Changes to a nanobody against a bacterial pathogenicity locus protein

The target is a bacterial protein known as Pathogenicity locus, or possibly one domain of it: MAFNAAEKAALLTVKGIGEKVILRLEQMGIDSLAKLAQANPQDITEQAASLVGSNCWKNSPQAKAAISMAVDFAQKSVLKADE

The starting nanobody, numbered sequentially along its chain: EVQLLESGGGEVQPGGSLRLSCAASGFTISRYVMSWYRQAPGKQREWVSTIFRGGNTFYAESVKGRFTISRDNAKNTLYLQMSSLRAEDTAVYYCAREIYTITSSGVPTYQIVWGQGTLVTVKP

Structure prediction before any mutation:
């Protein structure tokens, strides 16, 4: 399953999140705001950097901030799971 | 029973304005992601706009700057304010409730509830 149009539109507004980052999230199995809400931002930056073969991006303060903002947005947007 | 009832559609001239309403019952609108979609004759239903639980709003490129999504939590009603209407905006407009959750076992779920639609026709 991939991010839908509304989800992509929202993510693209986050500074540092573009189509390539969204694609990498999907490649990691994070293809919805519900899944993104549960993700650890550090794990995302480490795994995404592995997919692109570059450590520069994962160590960037800009990349860490962008992923943290995207995760925070997702957490505010989804319903919590029933317990 | 969860229901969405759209109203406010009609005929309008190019450049005109309309406000669509979507009265929600059976749930509290502010707890959910709410969207507008539209379907022109012979075309697939397309996303128009979404308001997320935190109040952030997003728009399809084709309507940016002309349409505004909003909600009135006291009236439990979603709105779409349309201005600078064009012939290509002619469509049936649908209100939708979108639910993104993860179960306690980690399984993501997605559900959408549709209204019945309201017709907007833009012509001279």
């Amino acid at each position: 399953m991939a991010f839908n149009a509304a989800e992509k539109a929202a993510l693209l507004t986050v500074k540092g999140i573009g189509e390539k980052v969204i694609l990498r999230l999907e490649q990691m199995g994070i293809d919805s705001l519900a899944k993104l809400a549960q993700a650890n931002p550090q794990d995302i930056t480490e795994q995404a950097a592995s997919l692109v073969g570059s450590n520069c991006w994962k160590n960037s303060p800009q990349a860490k901030a962008a992923i943290s903002m995207a995760v925070d947005f997702a957490q505010k947007s989804v319903l919590k799971a029933d317990e | 029973e969860v229901q969405l009832l759209e109203s406010g559609g009609g005929e309008v001239q190019p450049g005109g304005s309309l406000r669509l309403s979507c009265a929600a019952s059976g749930f509290t609108i502010s707890r959910y992601v709410m969207s507008w979609y539209r379907q022109a004759p012979g075309k697939q239903r397309e996303w128009v706009s979404t308001i997320f639980r935190g109040g952030n709003t997003f728009y399809a490129e084709s309507v940016k700057g002309r349409f505004t999504i909003s909600r009135d939590n006291a009236k439990n009603t979603l709105y779409l304010q349309m201005s600078s209407l064009r012939a290509e905006d002619t469509a049936v407009y649908y209100c939708a409730r979108e639910i993104y959750t993860i179960t306690s076992s980690g399984v993501p779920t997605y559900q959408i509830v549709w209204g019945q639609g309201t017709l907007v026709t833009v012509k001279p």

All structures and binding effects here are computed predictions that experiments would have to confirm.

Round 1 tried p.Pro108Val in the binder's CDR3 loop, and the variant came out about level with the start in the prediction. Proline had rested against target Lys35, and valine touched both Lys35 and Ala34. The extra contact brought no clear benefit, so the starting design remained the running best.

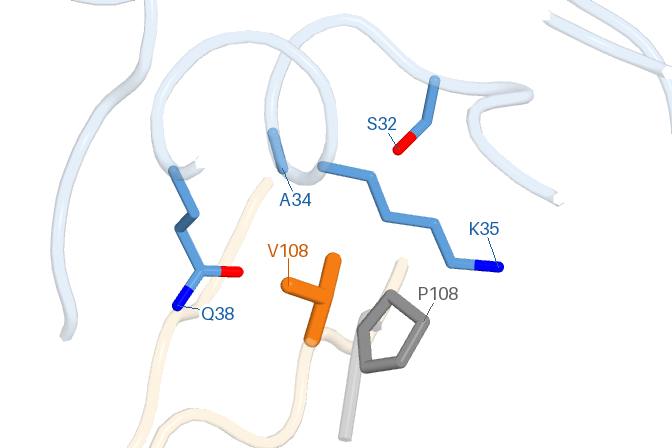
Binder change p.Pro108Val, with the old side chain in gray, the new one in orange, and target Ser32, Ala34, Lys35 and Gln38 in blue. Each close-up shows one of several predicted models, with close polar atoms joined by dashes; some don't hold up in repeat predictions, and the text doesn't count them.

In round 2, p.Phe58His in CDR2 was expected to give a weaker binder. Phenylalanine had lain across Ala9, Ala10 and Thr13 on a target helix, whereas the histidine variant could not be placed reliably. This largely nonpolar patch probably suited the smaller, more polar histidine ring less well.

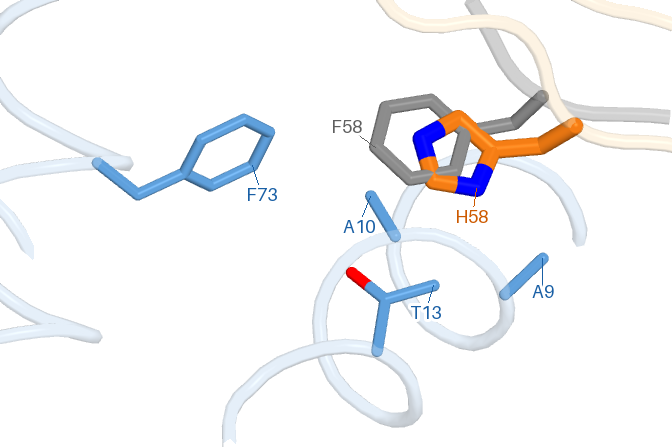
The p.Phe58His change beside target Ala9, Ala10, Thr13 and Phe73.

Round 3 made p.Arg53Met in CDR2, which left the prediction essentially unchanged. Methionine kept arginine's contact with target Ser77 but lost its hydrogen bond to the backbone of target Val78. That bond therefore seemed dispensable here. The change was not kept.

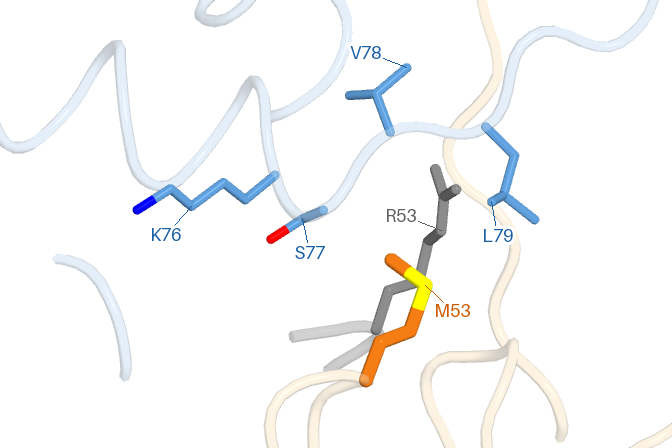
The p.Arg53Met change near target Lys76, Ser77, Val78 and Leu79.

Round 4 combined p.Asn56Phe/p.Phe58Glu/p.Ser104Asn and came out far behind in the prediction. Binder Asn56 and Ser104 had only grazed target Phe73 and Ala81, respectively, and the variant had no dependable binding arrangement. Putting charged glutamate against the alanine patch was a plausible cause, although its effect was not isolated.

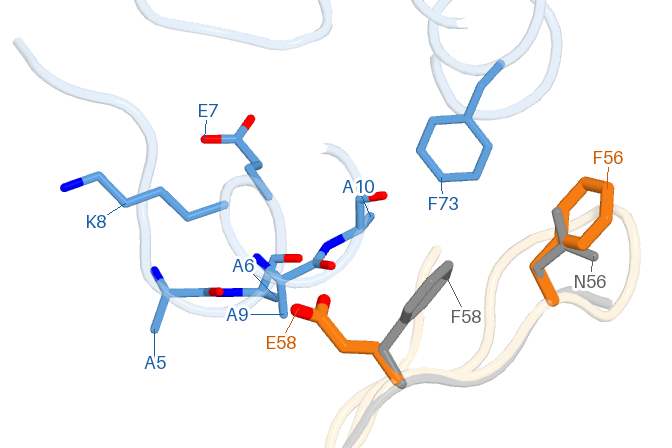
The p.Phe58Glu/p.Asn56Phe changes laid onto the earlier design's pose, near target Ala6, Ala9, Ala10 and Phe73.

With p.Phe58Ala/p.Thr101Tyr/p.Ile102Thr, round 5 was expected to yield a weaker binder. The changes removed the ring from the alanine patch and replaced the residues touching target Leu79 (Thr101) and Gln38 (Ile102). Lost nonpolar surface may have mattered, but the modelled complex was too uncertain to show new contacts.

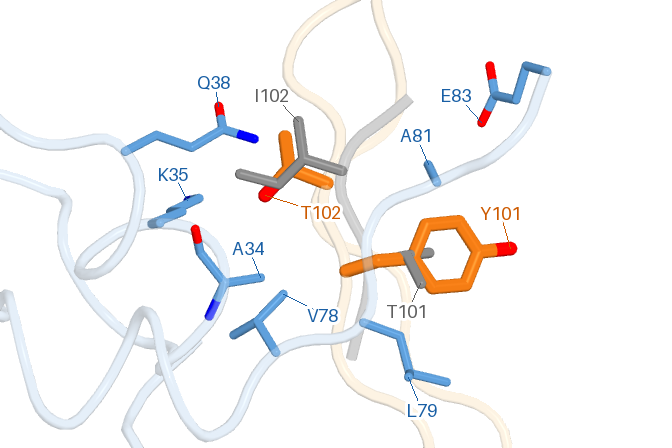
The p.Ile102Thr/p.Thr101Tyr changes with target Ala34, Gln38, Val78 and Leu79.

Round 6, p.Tyr32Arg/p.Val33Ile/p.Tyr100Gly, came out behind in the prediction. In CDR1, Tyr32 had leaned on target Leu79, and Val33 had brushed target Ser77. Binder Tyr100 had met target Glu7 and Val78 and formed a backbone hydrogen bond with Leu79. The variant's placement was unclear, but glycine would remove that ring and could loosen the loop.

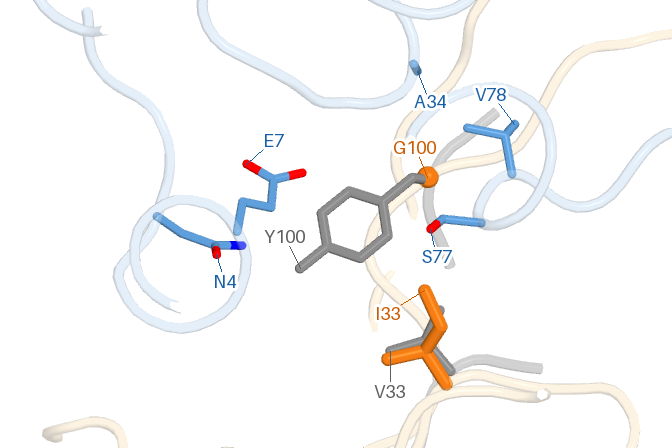
The p.Tyr100Gly/p.Val33Ile changes among target Asn4, Glu7, Ser77 and Val78.

Round 7 tested p.Tyr100Leu alone, and a weaker binder was expected. No trustworthy pose emerged to show whether leucine still reached target Glu7 and Val78. Because leucine is also hydrophobic, the result suggested that this site needed something more of tyrosine, perhaps its flat ring, length or hydroxyl.

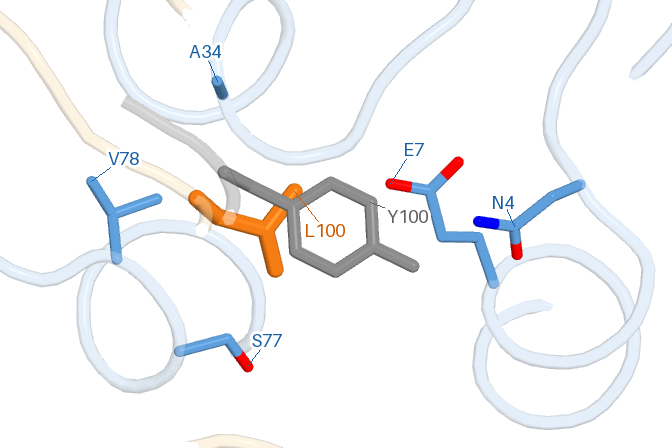
The p.Tyr100Leu change among target Asn4, Glu7, Ala34 and Val78.

In round 8, p.Pro108Glu fell behind in the prediction. Glutamate might have seemed a natural partner for target Lys35, which proline had touched, yet the variant found no well-defined position. The cost of partly burying a charge may have outweighed any attraction.

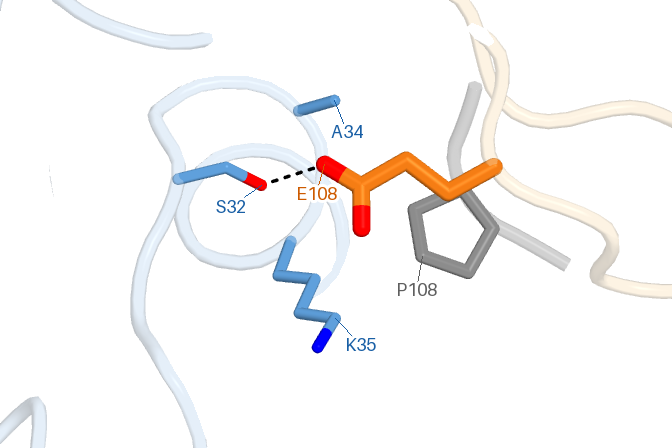
The p.Pro108Glu change next to target Ser32, Ala34 and Lys35.

Round 9 introduced p.Gly54Met/p.Phe58Tyr/p.Tyr110Arg and came out ahead in the prediction. Met54 reached target Lys76, where glycine had made no lasting contact. Tyr58 kept an aromatic ring over target Ala9, Ala10 and Thr13, and Arg110 settled against target Asn4, which tyrosine had only skimmed. The added packing may have helped, though no single change could be credited. All three entered the running best.

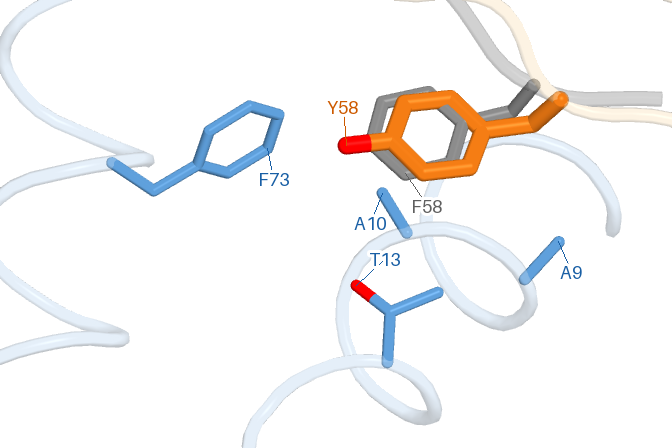
The p.Phe58Tyr change beside target Ala9, Ala10, Thr13 and Phe73.

Round 10 applied p.Thr50Leu/p.Tyr100Phe/p.Pro108Glu, giving what was expected to be a much weaker binder. In the running best, Thr50 touched target Ala6, Tyr100 had a hydrogen bond to target Asn4, and Pro108 met target Ala34 and Lys35. The new contacts could not be established. Crowding by leucine, loss of the tyrosine hydroxyl and the previously unfavorable glutamate could each have contributed.

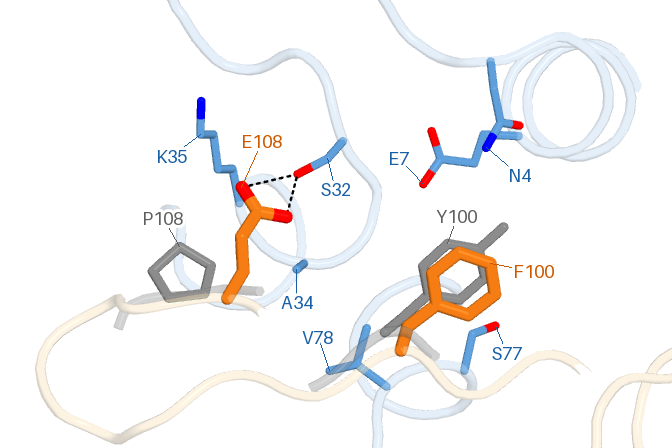
The p.Tyr100Phe/p.Pro108Glu changes with target Asn4, Glu7, Ala34, Lys35 and Val78.

In round 11, p.Tyr32Lys came out ahead in the prediction and was carried forward. Lysine gave up tyrosine's contact with target Leu79 and found no steady partner. Elsewhere, binder Phe52 exchanged target Phe73 for Ala6 and Val78, and binder Arg53 gained a backbone hydrogen bond with target Ser77. Target Leu79 also lost its backbone bond to binder Tyr100 and its contact with Thr101. The benefit thus appeared indirect, perhaps through better seating of CDR2.

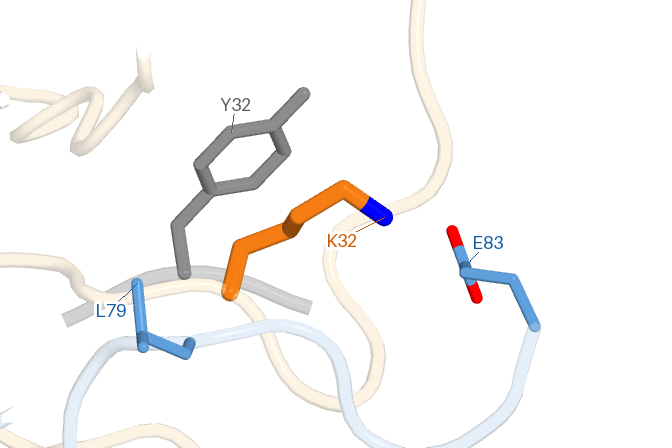
The p.Tyr32Lys change near target Leu79 and Glu83.

Round 12 made p.Ile99Ser in CDR3, and the variant was expected to be a weaker binder. Neither isoleucine nor serine touched the target consistently, so the contacts did not explain the result.

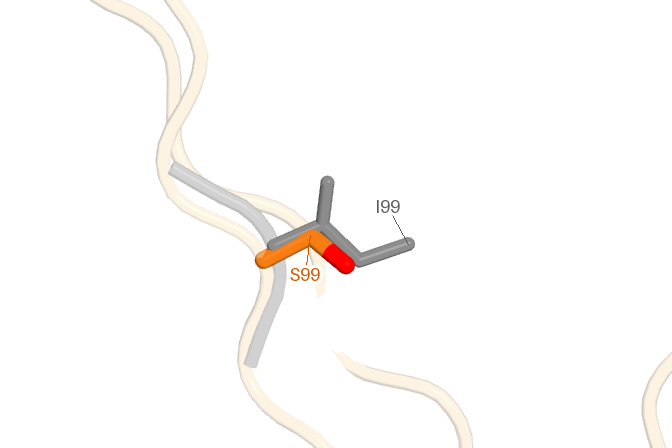
The p.Ile99Ser change, with no target residue close enough to be drawn.

Round 13, p.Tyr58Phe/p.Pro108Val/p.Arg110Tyr, landed far behind in the prediction. Phe58 still covered the alanine patch and also reached target Phe73. Val108 touched only target Ala34, whereas proline by now also met Lys35 and Gln38. Arg110 had formed a salt bridge with target Glu7, while tyrosine merely brushed target Asn4. Losing that charge pair was a likely contributor, alongside the reduced packing at position 108.

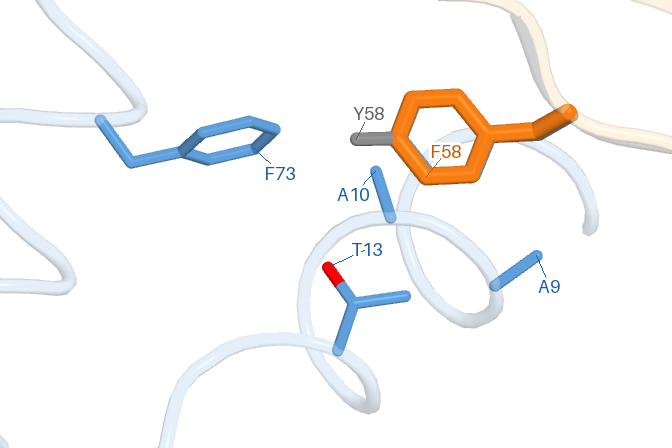
The p.Tyr58Phe change beside target Ala9, Ala10, Thr13 and Phe73.

For round 14, p.Arg31Asn/p.Phe52Tyr/p.Arg53Gly/p.Gly106Ser, a much weaker binder was expected. Tyr52 hydrogen bonded to the backbone of target Ala6 and Glu7 but lost phenylalanine's packing against Ala6 and Val78. Gly53 lost arginine's salt bridge to target Asp82, along with its backbone bond and close contact with target Ser77. Binder positions 31 and 106 stayed peripheral. The gains, including binder Ile102 reaching target Ala34 and Val78, apparently could not offset the losses.

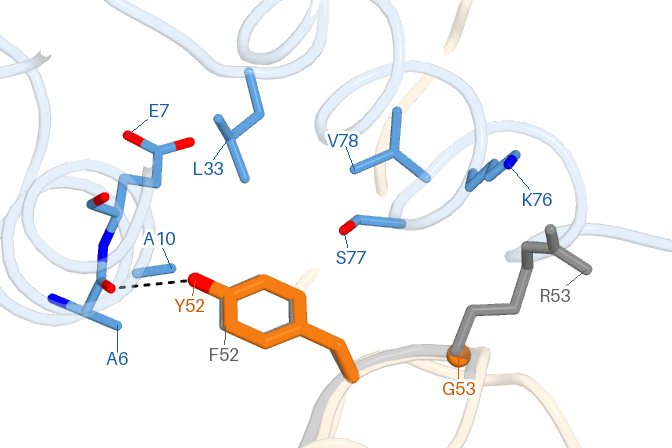
The p.Phe52Tyr/p.Arg53Gly changes among target Ala6, Glu7, Ala10, Leu33 and Ser77.

Round 15 combined p.Tyr58Asp/p.Glu98Leu/p.Ile102Tyr/p.Arg110Tyr and came out far behind in the prediction. It replaced the ring on the alanine patch with a charge and removed the partner of target Glu7. It also altered Ile102, beside target Gln38, and Glu98, which had scarcely reached target Asn4. Without a reliable pose, the first two effects were only plausible explanations.

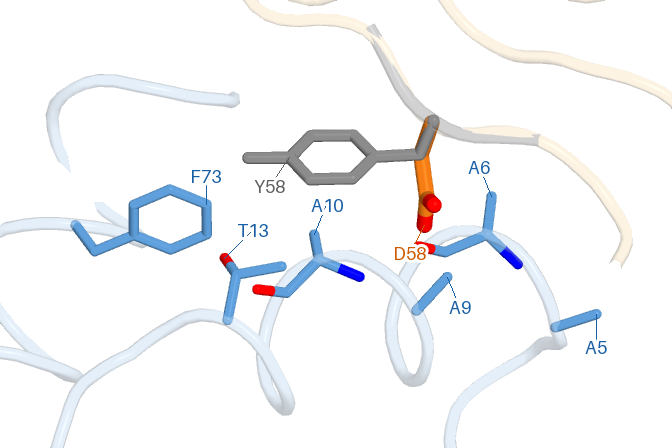
The p.Tyr58Asp change laid onto the earlier design's pose, near target Ala9, Ala10, Thr13 and Phe73.

Round 16 tried p.Pro108Val on the running best, and the product was expected to be a weaker binder. Valine held on to target Ala34 and Gln38 but lost Lys35, while binder Arg53 picked up target Lys80. The same change had been neutral in round 1, so its effect seemed to depend on the surrounding interface.

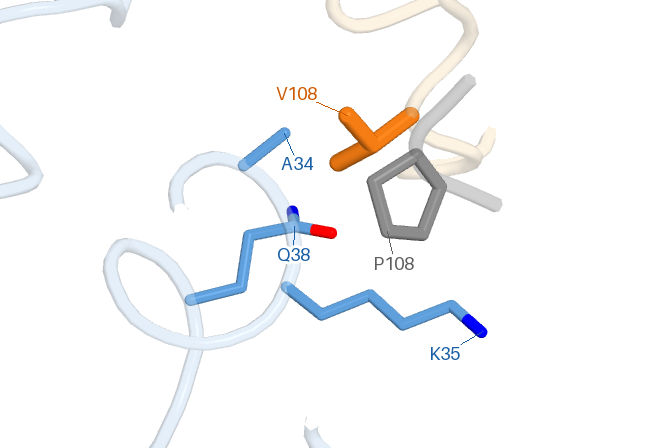
The p.Pro108Val change next to target Ala34, Lys35 and Gln38.

In round 17, p.Tyr100Leu/p.Gly106Leu/p.Pro108Leu fell far behind in the prediction. Tyr100 had hydrogen bonded to target Glu7 and rested on Ala34 and Val78, and leucine's side chain could not supply that bond. Extra bulk at binder positions 106 and 108 may also have crowded the target helix around Gln38, though the variant's placement was unresolved.

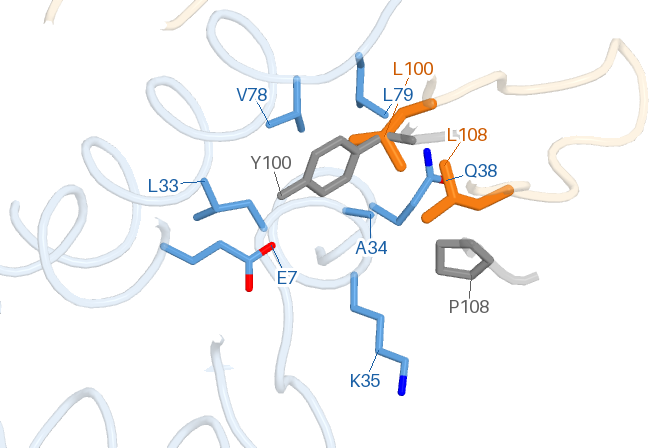
The p.Tyr100Leu/p.Pro108Leu changes with target Glu7, Ala34, Lys35, Gln38 and Val78.

Round 18 made p.Asn56Asp in CDR2 and came out roughly even in the prediction. Both side chains only grazed target Phe73 and Ser77, consistent with an edge position that could tolerate a charge. The running best stayed unchanged.

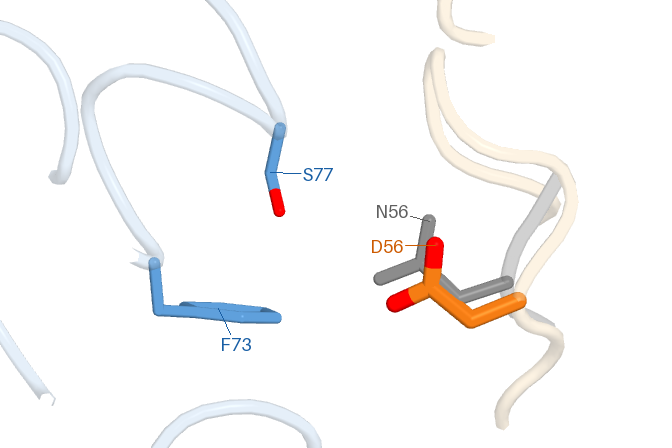
The p.Asn56Asp change near target Phe73 and Ser77.

Round 19 combined p.Asn56Asp/p.Ile99Ser/p.Pro108Val/p.Gln111Leu, which was expected to give a stronger binder and became the running best. The nanobody shifted on the target, bringing its Ser99, Lys32, Arg53 and Arg97 against target Leu79. Val108 retained only target Lys35, Asp56 stayed marginal, and Leu111 newly brushed target Ala81. Binder Thr50 left target Ala6, Phe52 left target Val78, and Arg53 lost its backbone bond with target Ser77. Tried singly on the previous running best, two of these changes had fallen behind and one had been neutral. The fourth, p.Gln111Leu, was never tested alone, so the gain could be assigned only to the combination, probably through the new packing around Leu79.

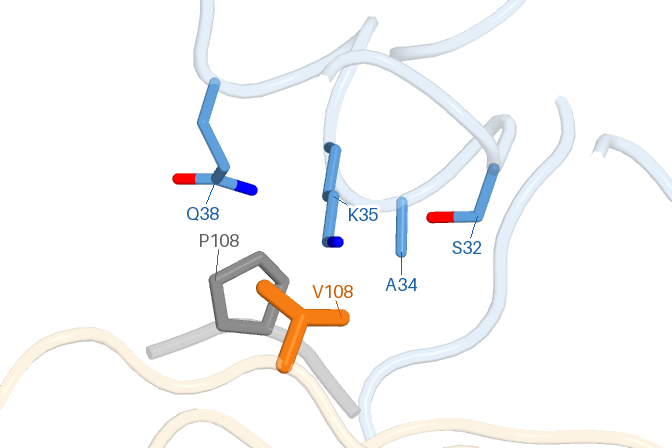
The p.Pro108Val change next to target Ser32, Ala34, Lys35 and Gln38.

The round 19 design was the best overall and came out far ahead of the start in the prediction, with a confidently modelled interface. It carried p.Tyr32Lys/p.Gly54Met/p.Asn56Asp/p.Phe58Tyr/p.Ile99Ser/p.Pro108Val/p.Tyr110Arg/p.Gln111Leu.

Its sequence: EVQLLESGGGEVQPGGSLRLSCAASGFTISRKVMSWYRQAPGKQREWVSTIFRMGDTYYAESVKGRFTISRDNAKNTLYLQMSSLRAEDTAVYYCARESYTITSSGVVTRLIVWGQGTLVTVKP

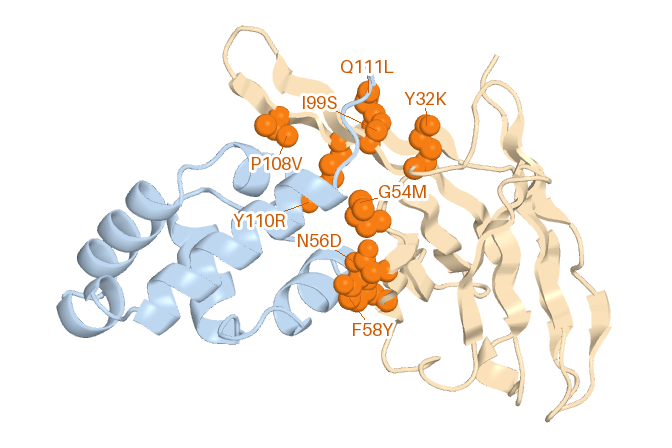
The whole final complex, with the target in pale blue, the binder in pale orange, and side chains that differ from the start as orange spheres.

Overall, the predictions favored aromatic cover for the target's alanine-rich helix. In the best design, binder Trp47 lay on target Ala5, Ala6 and Ala9, Phe52 on target Ala10, Leu33 and Ser77, and Tyr58 on target Ala9, Ala10 and Thr13, although Trp47 was never varied. In CDR3 they favored tyrosine at 100, against target Ala34 and the stretch from Val78 to Lys80, and arginine at 110, paired with target Glu7. Nonpolar side chains supported this core: Met54 on target Lys76, Ile102 on target Gln38, and proline or valine at 108, depending on context, on target Lys35. Binder Lys32, Arg53, Arg97 and Ser99 gathered around target Leu79.

The predictions disfavored histidine at binder position 58, leucine at 100 and glutamate at 108, each tested alone. Variants with alanine or an acid at 58, glycine at 53, glycine or phenylalanine at 100, or tyrosine restored at 110 also fell behind, but always alongside other changes. Positions 99 and 108 were best judged in combination, because changes that hurt there singly were still part of the design expected to bind most strongly.